The target was a PqqD family protein: MEYRVNPNAVYVEVCDEYLLVAVGEARGRLPQLRKLSESGAFIWRELEKGLASESIICAVMQEYEVSCDEAQSGFAAFVSTLMKEGYITESE

The starting nanobody, numbered sequentially along its chain: QVQLQESGGGLVQPGGSLTLSCAASGYTFSAYGMGWFRQAPGKENEGVAAIRAVSGSTTYADSVKGRFTISRDNAKDTVYLRMNSLKPEDTAIYYCASDFFGTMRSADYEYWGQGTQVTVSS

Backbone model:
């Protein structure tokens, strides 16, 4: 399963915070700002690169020194949450 | 809509015990790691204990090893911190937090509780 970030949710780092900023057509549909944790920002950035889910899971395993099952679970939880909020969609 | 609510803080004598609870709602609790953090007056927020979602593996700050135990109950969407042999140095506001991996780094945590005060004093 491949995922795509909403092109109208712009990632910015400001004053040690990781934020998604709603621009363009997302204004009024998404919150103006959505804060991410460092781990959430890490996954978001990998998705922005267009990497396949398997590649992102490997990057999570290395960055956080977690097992494959833990990385898969964390990636799935992030994607599920942000899909429900409108920040991520499934893609072909 | 994610909510974390701590309880169980209070005043206790040195050598005493307390158990903190953190009730979670608004998300799939079992998919997330949990951590306890504390902030004493004039000090930085520090990681106390963390527990991973899948493995259940726990990590502790050196200052609390052997005295504190983190545990979770996925059926009740609750994480606990059992604190034994409390010392005046343990006085702080204790926060529960939730994120995907259950690390000891506060910056990795997206969701935070309001905090509960623990005071260890004669």
């Amino acid at each position: 399963m491949e995922y795509r970030v909403n092109p109208n949710a712009v990632y910015v780092e400001v004053c040690d915070e990781y934020l998604l900023v709603a621009v363009g057509e997302a204004r009024g549909r998404l919150p103006q700002l959505r804060k991410l944790s460092e781990s959430g920002a890490f996954i978001w950035r990998e998705l922005e690169k267009g990497l396949a889910s398997e590649s992102i899971i490997c990057a999570v395993m290395q960055e956080y020194e977690v097992s494959c099952d833990e990385a898969q679970s964390g990636f799935a939880a992030f994607v599920s949450t942000l899909m429900k909020e409108g920040y991520i969609t499934e893609s072909e | 809509q994610v909510q974390l609510q701590e309880s169980g803080g209070g005043l206790v004598q040195p050598g005493g015990s307390l158990t903190l609870s953190c009730a979670a709602s608004g998300y799939t609790f079992s998919a997330y790691g949990m951590g306890w953090f504390r902030q004493a007056p004039g000090k930085e927020n520090e990681g106390v204990a963390a527990i991973r979602a899948v493995s259940g593996s726990t990590t502790y700050a050196d200052s609390v090893k052997g005295r504190f135990t983190i545990s979770r109950d996925n059926a009740k969407d609750t994480v606990y911190l059992r604190m034994n042999s409390l010392k005046p140095e343990d006085t702080a506001i204790y926060y529960c937090a939730s994120d995907f991996f259950g690390t000891m780094r506060s910056a990795d945590y997206e969701y935070w509780g309001q905090g509960t005060q623990v005071t260890v004093s004669s």

All structures and effects on binding here were computed rather than measured, so they may be mistaken.

## Step 1: positions 52 and 108

Where arginine 52 went to tryptophan and aspartate 108 to valine, the binder's predicted affinity slipped. Arg52 had formed a salt bridge with target Glu70, and Asp108 a backbone hydrogen bond to target Ser39. The variant could not be placed reliably, leaving the cause open.

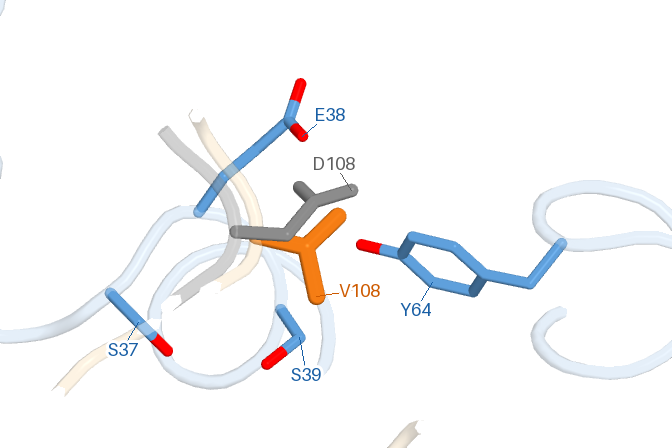
Aspartate 108 (gray) to valine (orange), with target Ser37, Glu38, Ser39 and Tyr64 in blue. Here and below, any dashes link polar atoms that lie close in one sampled model; the text follows the consensus of the predictions, so the two can differ.

## Step 2: positions 52, 101 and 108

The predicted effect of arginine 52 to alanine, phenylalanine 101 to isoleucine and aspartate 108 to glutamate was highly beneficial, and this became the running best. Ala52 gave up the salt bridge but still touched target Glu70, while Ile101 sat against target Ser39, Val60 and Tyr64. Asp108 had lain near the like-charged target Glu38; the longer Glu108 paired with target Lys35 and hydrogen-bonded to Glu38 through their backbones. Better charge placement may have helped, though no substitution was isolated.

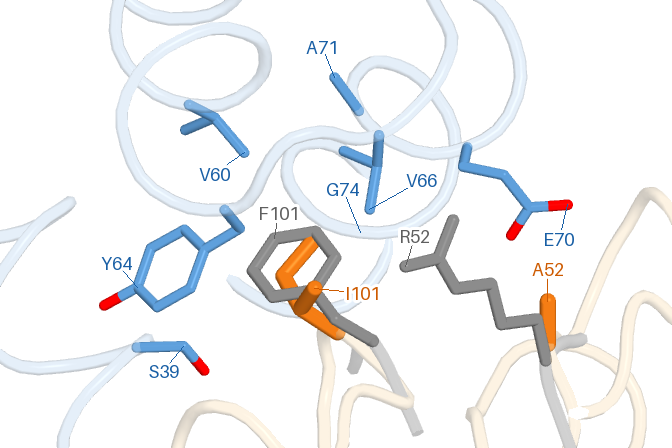
Phenylalanine 101 to isoleucine and arginine 52 to alanine, near target Val60, Tyr64 and Glu70.

## Step 3: position 31

Relative to the running best, alanine 31 to valine made the modelled interaction neither stronger nor weaker, and it was not kept. Either side chain at this CDR1 position only grazed target Ser73 and Ala77.

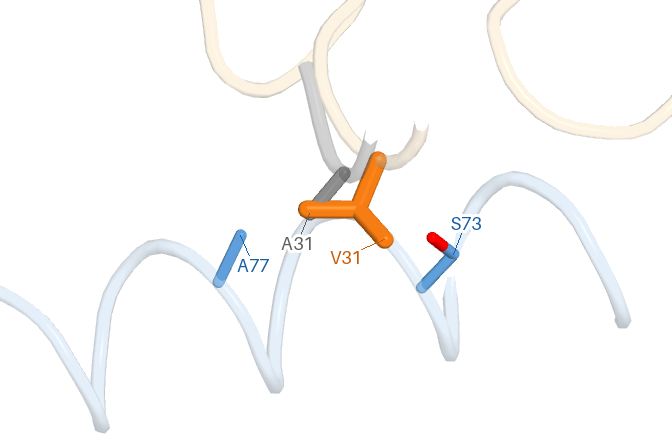
Alanine 31 to valine, beside target Ser73 and Ala77.

## Step 4: position 101

When isoleucine 101 went to histidine, predicted affinity fell sharply. No dependable complex emerged. A polar ring probably suited the greasy surface of target Val60 and Tyr64 poorly.

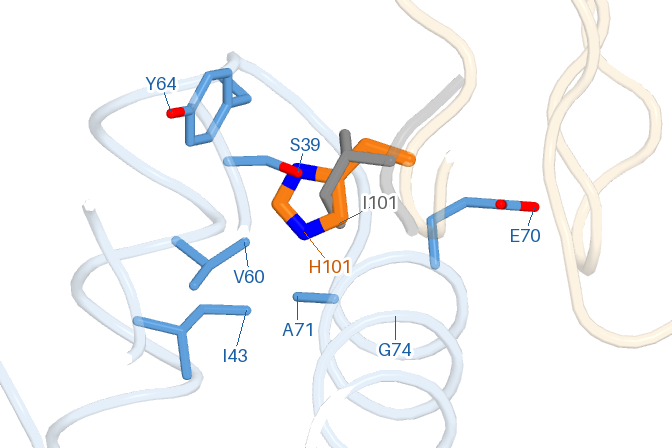
Isoleucine 101 to histidine, overlaid on the earlier pose near target Ser39, Val60 and Tyr64.

## Step 5: positions 32, 55 and 100

The expected effect of tyrosine 32 to histidine, serine 55 to lysine and phenylalanine 100 to glutamine was detrimental. His32 lost the hydrogen bond to target Thr81, and Lys55 the backbone bond to target Glu70. Gln100 gained hydrogen bonds to target Ser37 and Ser39 but surrendered the ring's contact with Gly40 and Ala77. Any of these losses could have mattered.

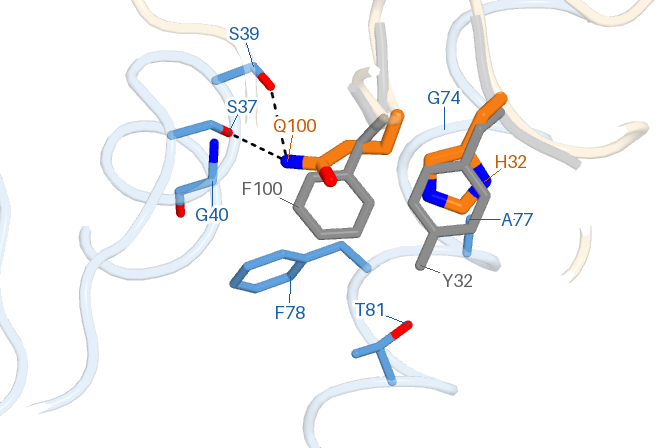
Phenylalanine 100 to glutamine and tyrosine 32 to histidine, near target Ser39, Ala77, Phe78 and Thr81.

## Step 6: position 105

Against the running best, arginine 105 to isoleucine made the predicted interaction much weaker. This CDR3 arginine had bonded to the target's Glu63 backbone, rested on Tyr64 and paired with Glu65. Isoleucine held no lasting contact, suggesting that this acidic patch needed a long, positively charged partner.

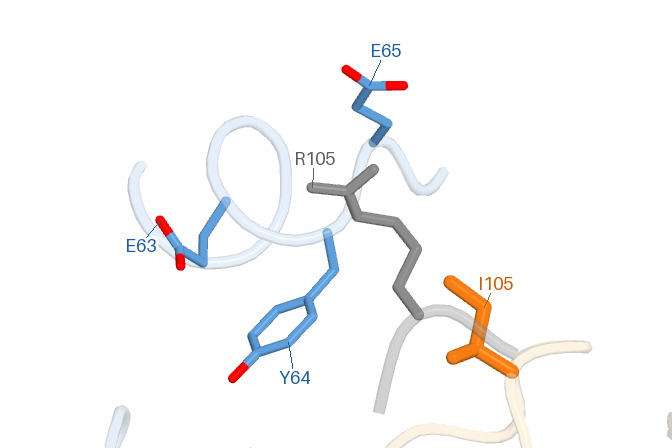
Arginine 105 to isoleucine, with target Glu63, Tyr64 and Glu65.

## Step 7: positions 101 and 108

With isoleucine 101 changed to phenylalanine and glutamate 108 to methionine, computed affinity dropped steeply. Phe101 additionally reached target Ile43 and Gly74, but Met108 traded the target Lys35 salt bridge and Glu38 backbone bond for packing against Ser39 and Tyr64. Extra packing apparently did not repay the lost polar bonds.

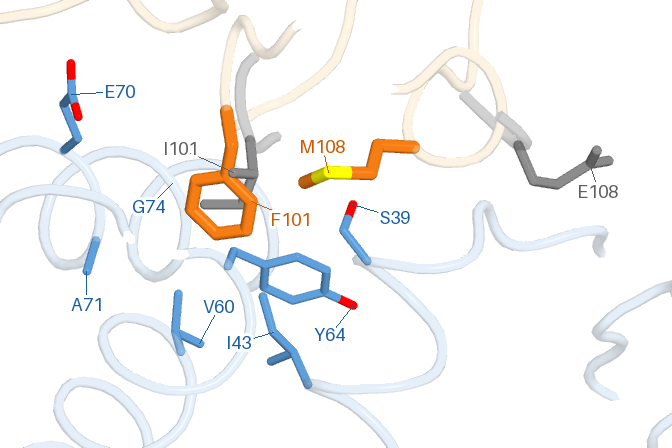
Isoleucine 101 to phenylalanine and glutamate 108 to methionine, near target Ser39, Ile43 and Tyr64.

## Step 8: positions 100 and 110

The predicted effect of phenylalanine 100 to leucine and glutamate 110 to aspartate was severely detrimental. Phe100 had covered target Gly40, Gly74, Ala77 and Phe78, while Glu110 had paired with target Arg34. Both replacements may have been too short, but there was no trustworthy structure to check.

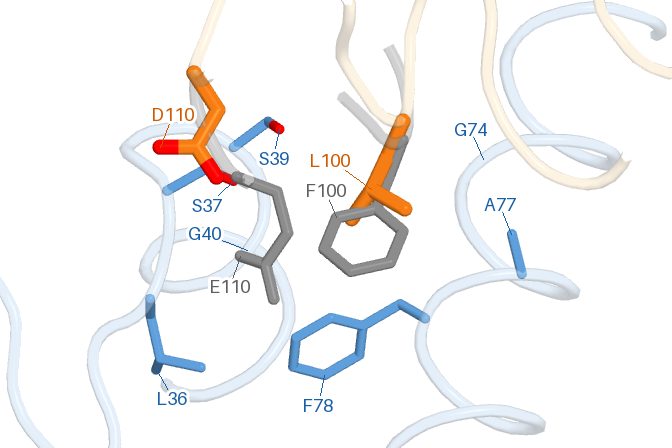
Phenylalanine 100 to leucine and glutamate 110 to aspartate, near target Ser37, Gly74 and Phe78.

## Step 9: position 100

Relative to the running best, phenylalanine 100 to tyrosine made the modelled interaction stronger, and it was carried forward. The ring kept the same target partners, including glycines, whose lack of side chains lets a flat ring lie close. Binder Ala107 gained a backbone hydrogen bond to target Glu38, but no contact directly explained the hydroxyl's benefit.

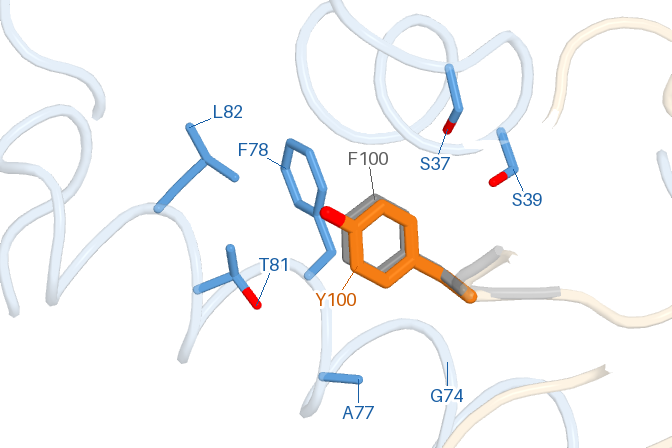
Phenylalanine 100 to tyrosine, with target Gly74, Ala77, Phe78 and Thr81.

## Step 10: positions 100 and 101

Where tyrosine 100 went to isoleucine and isoleucine 101 to valine, predicted affinity plunged. Ile100 no longer reached target Gly40 or Ala77, Val101 missed target Val60, and binder Tyr32 lost its bond to target Thr81. The smaller pair probably underfilled the site.

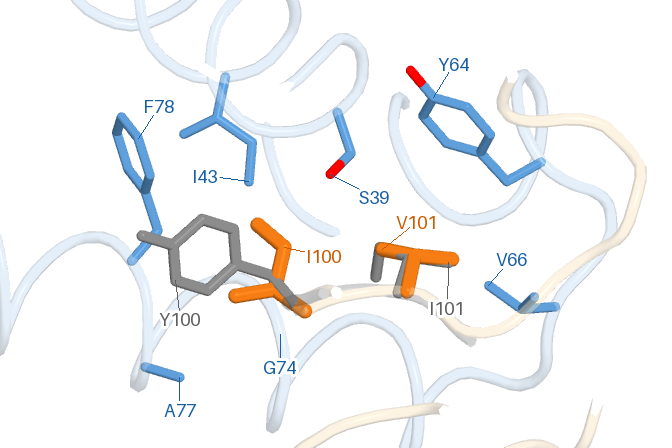
Tyrosine 100 to isoleucine and isoleucine 101 to valine, near target Ser39, Tyr64 and Phe78.

## Step 11: positions 53, 103 and 106

For alanine 53 to glycine, threonine 103 to isoleucine and serine 106 to isoleucine, no real effect on affinity was expected, and none was retained. Gly53 kept the backbone bond to target Glu70, and Ile103 stayed on target Tyr64. Ile106 settled against target Glu38 and Tyr64, while binder Arg105 switched its salt bridge from target Glu65 to Glu63. Gains and losses may have cancelled.

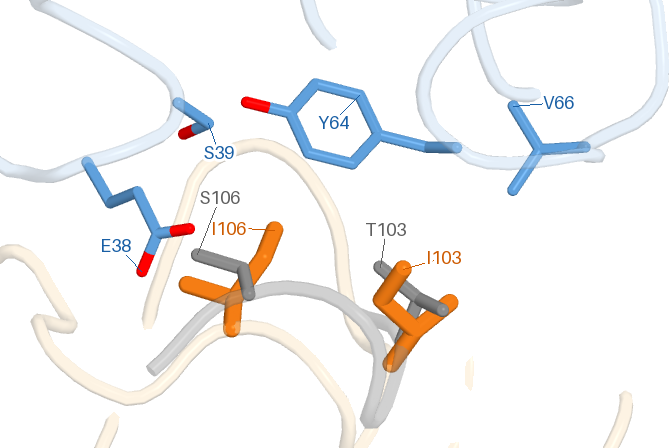
Serine 106 to isoleucine and threonine 103 to isoleucine, near target Glu38 and Tyr64.

## Step 12: position 100

Compared with the running best, tyrosine 100 to tryptophan left the predicted interaction about as strong, so tyrosine stayed. Trp100 left target Gly40 but kept Gly74, Ala77 and Phe78, reached Thr81 and hydrogen-bonded to Ser37. The site seemed to have room for a larger aromatic.

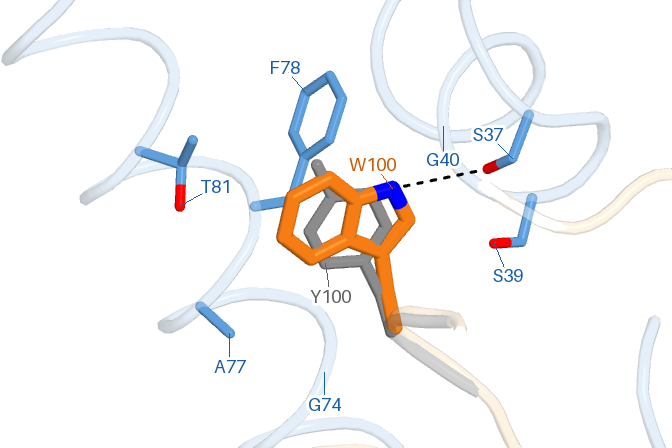
Tyrosine 100 to tryptophan, with target Ser37, Ala77, Phe78 and Thr81.

## Step 13: positions 54, 55 and 100

When valine 54 went to phenylalanine, serine 55 to aspartate and tyrosine 100 to glutamine, expected affinity fell a long way. The binder's placement became uncertain. Plausible causes included losing the ring at 100 and adding an acid where CDR2 had met target Asp69 and Glu70.

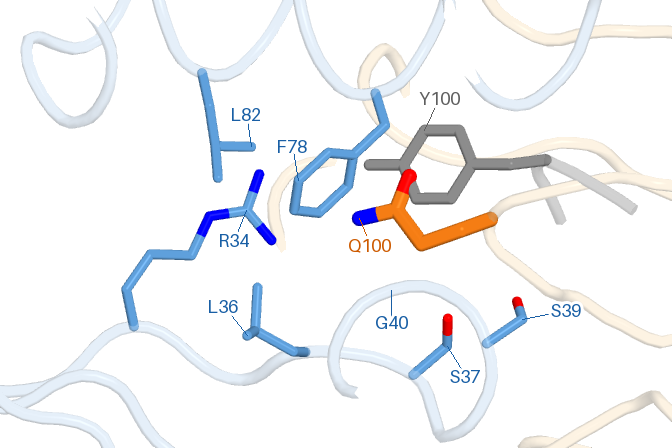
Tyrosine 100 to glutamine, with target Ser37, Gly40 and Phe78.

## Step 14: positions 100, 105 and 109

The computed effect of tyrosine 100 to leucine, arginine 105 to tyrosine and tyrosine 109 to glutamine was strongly detrimental. No credible binding mode was found. Tyr109 had only brushed target Ser37, so losing the ring at 100 and the charge at 105 seemed likelier explanations.

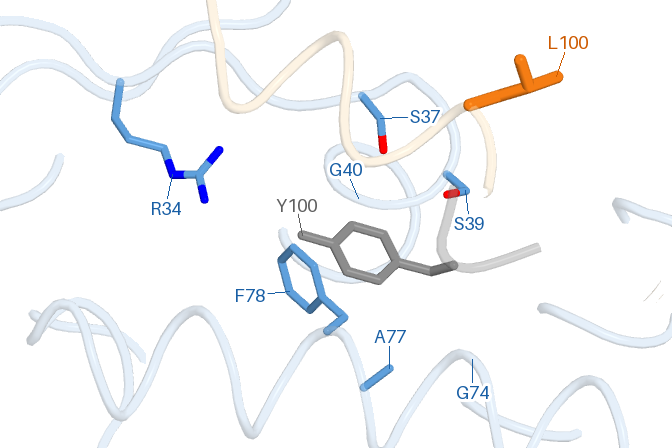
Tyrosine 100 to leucine, overlaid on the earlier pose near target Gly74, Ala77 and Phe78.

## Step 15: positions 100, 101 and 110

Relative to the running best, tyrosine 100 to glycine, isoleucine 101 to leucine and glutamate 110 to lysine made the predicted interaction far weaker. The complex was too uncertain to read. Glycine presumably emptied the aromatic site, and lysine may have repelled target Arg34.

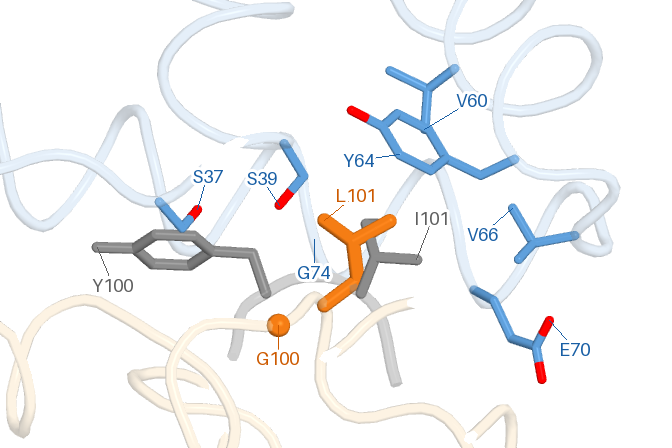
Isoleucine 101 to leucine and tyrosine 100 to glycine, near target Val60, Tyr64 and Gly74.

## Step 16: positions 100 and 108

With tyrosine 100 changed to threonine and glutamate 108 to tyrosine, modelled affinity dropped heavily. Thr100 still touched target Gly74, Ala77 and Phe78, but not Gly40. Tyr108 kept the backbone bond to target Glu38 yet lost the packing against that residue and Tyr18. Poorer fit at either position could have been responsible.

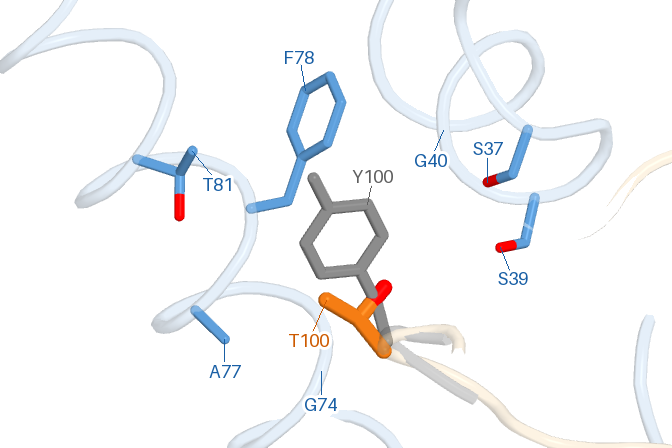
Tyrosine 100 to threonine, with target Gly40, Gly74, Ala77 and Phe78.

## Step 17: position 106

The predicted effect of serine 106 to tryptophan was detrimental. Serine had just skimmed target Glu38, Ser39 and Tyr64, and tryptophan found no stable partner. Binder Arg105 lost its salt bridge to target Glu65, so the bulky ring may have disturbed the loop.

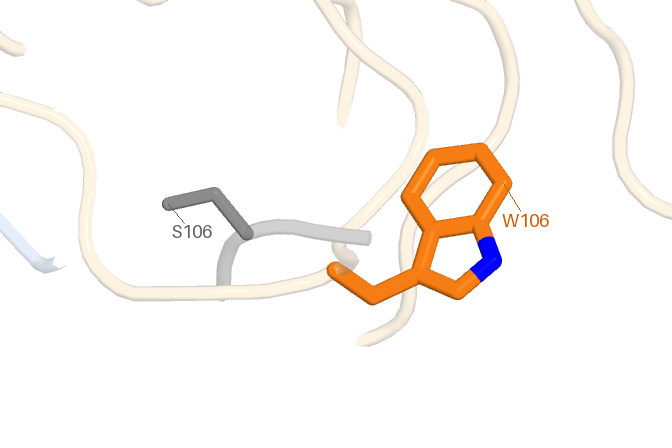
Serine 106 to tryptophan, with the old binder overlaid on the new pose and no target residue close enough to draw.

## Step 18: positions 105 and 109

Against the running best, arginine 105 to lysine and tyrosine 109 to glycine made the computed interaction much weaker. Lys105 hardly reached target Glu65 and lost Glu63 and Tyr64, hinting that charge alone was insufficient. Gly109 still only grazed target Ser37, but could have loosened CDR3.

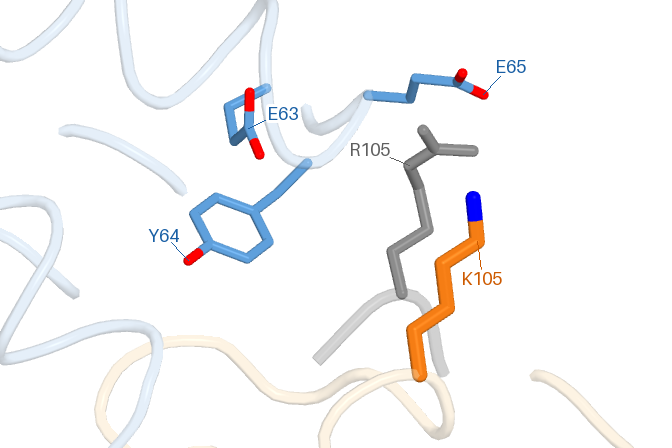
Arginine 105 to lysine, with target Glu63, Tyr64 and Glu65.

## Step 19: positions 55 and 108

Where serine 55 went to glycine and glutamate 108 to glutamine, predicted affinity climbed, and both were kept. Binder residues 53 to 55 lost their backbone bonds to target Glu70, while Ala31 and Val54 engaged target Ser73. Gln108 retained the target Tyr18 contact and Glu38 backbone bond, and added a hydrogen bond to the Asp16 backbone. A neutral amide able to donate hydrogen bonds may have suited these acidic surroundings, though neither substitution was tested alone.

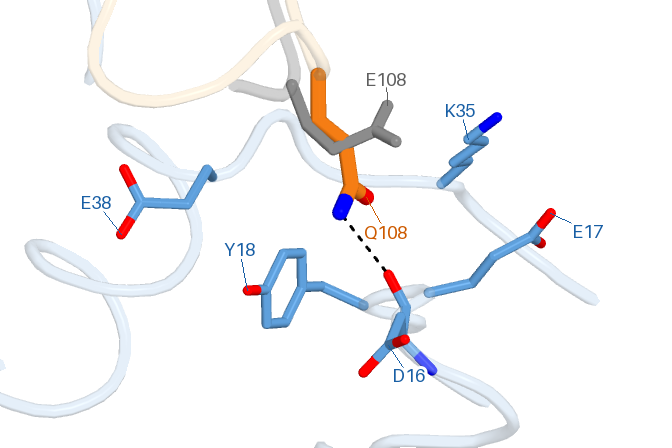
Glutamate 108 to glutamine, with target Asp16, Tyr18, Lys35 and Glu38.

## What the predictions favored

The best design, predicted to bind far better than the start, carried Ala52, Gly55, Tyr100, Ile101 and Gln108: QVQLQESGGGLVQPGGSLTLSCAASGYTFSAYGMGWFRQAPGKENEGVAAIAAVGGSTTYADSVKGRFTISRDNAKDTVYLRMNSLKPEDTAIYYCASDYIGTMRSAQYEYWGQGTQVTVSS

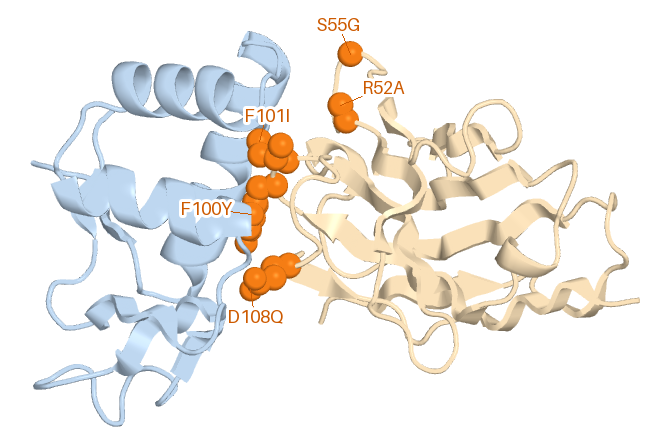
The final complex, with the target pale blue, the binder pale orange and the changed side chains as orange spheres.

CDR3 carried most of the modelled interface. The predictions favored an aromatic at 100, preferably tyrosine or tryptophan, over target Gly74, Ala77 and Phe78, and isoleucine at 101 against target Val60 and Tyr64. They also favored arginine at 105 for the acidic patch around target Glu63. Less certainly, since it never changed alone, position 108 did best with a long polar side chain such as glutamine.

Supporting contacts joined binder Tyr32 to target Thr81, binder Asp99 (never varied) to target Ser37 and Ser39, and binder Glu110 to target Arg34. Small residues sufficed at 52 and 55. The predictions argued against histidine at 101, isoleucine at 105 and tryptophan at 106. Every combination that removed the ring at 100, replaced Arg105 or Glu110, or put valine, methionine or tyrosine at 108 also fared worse.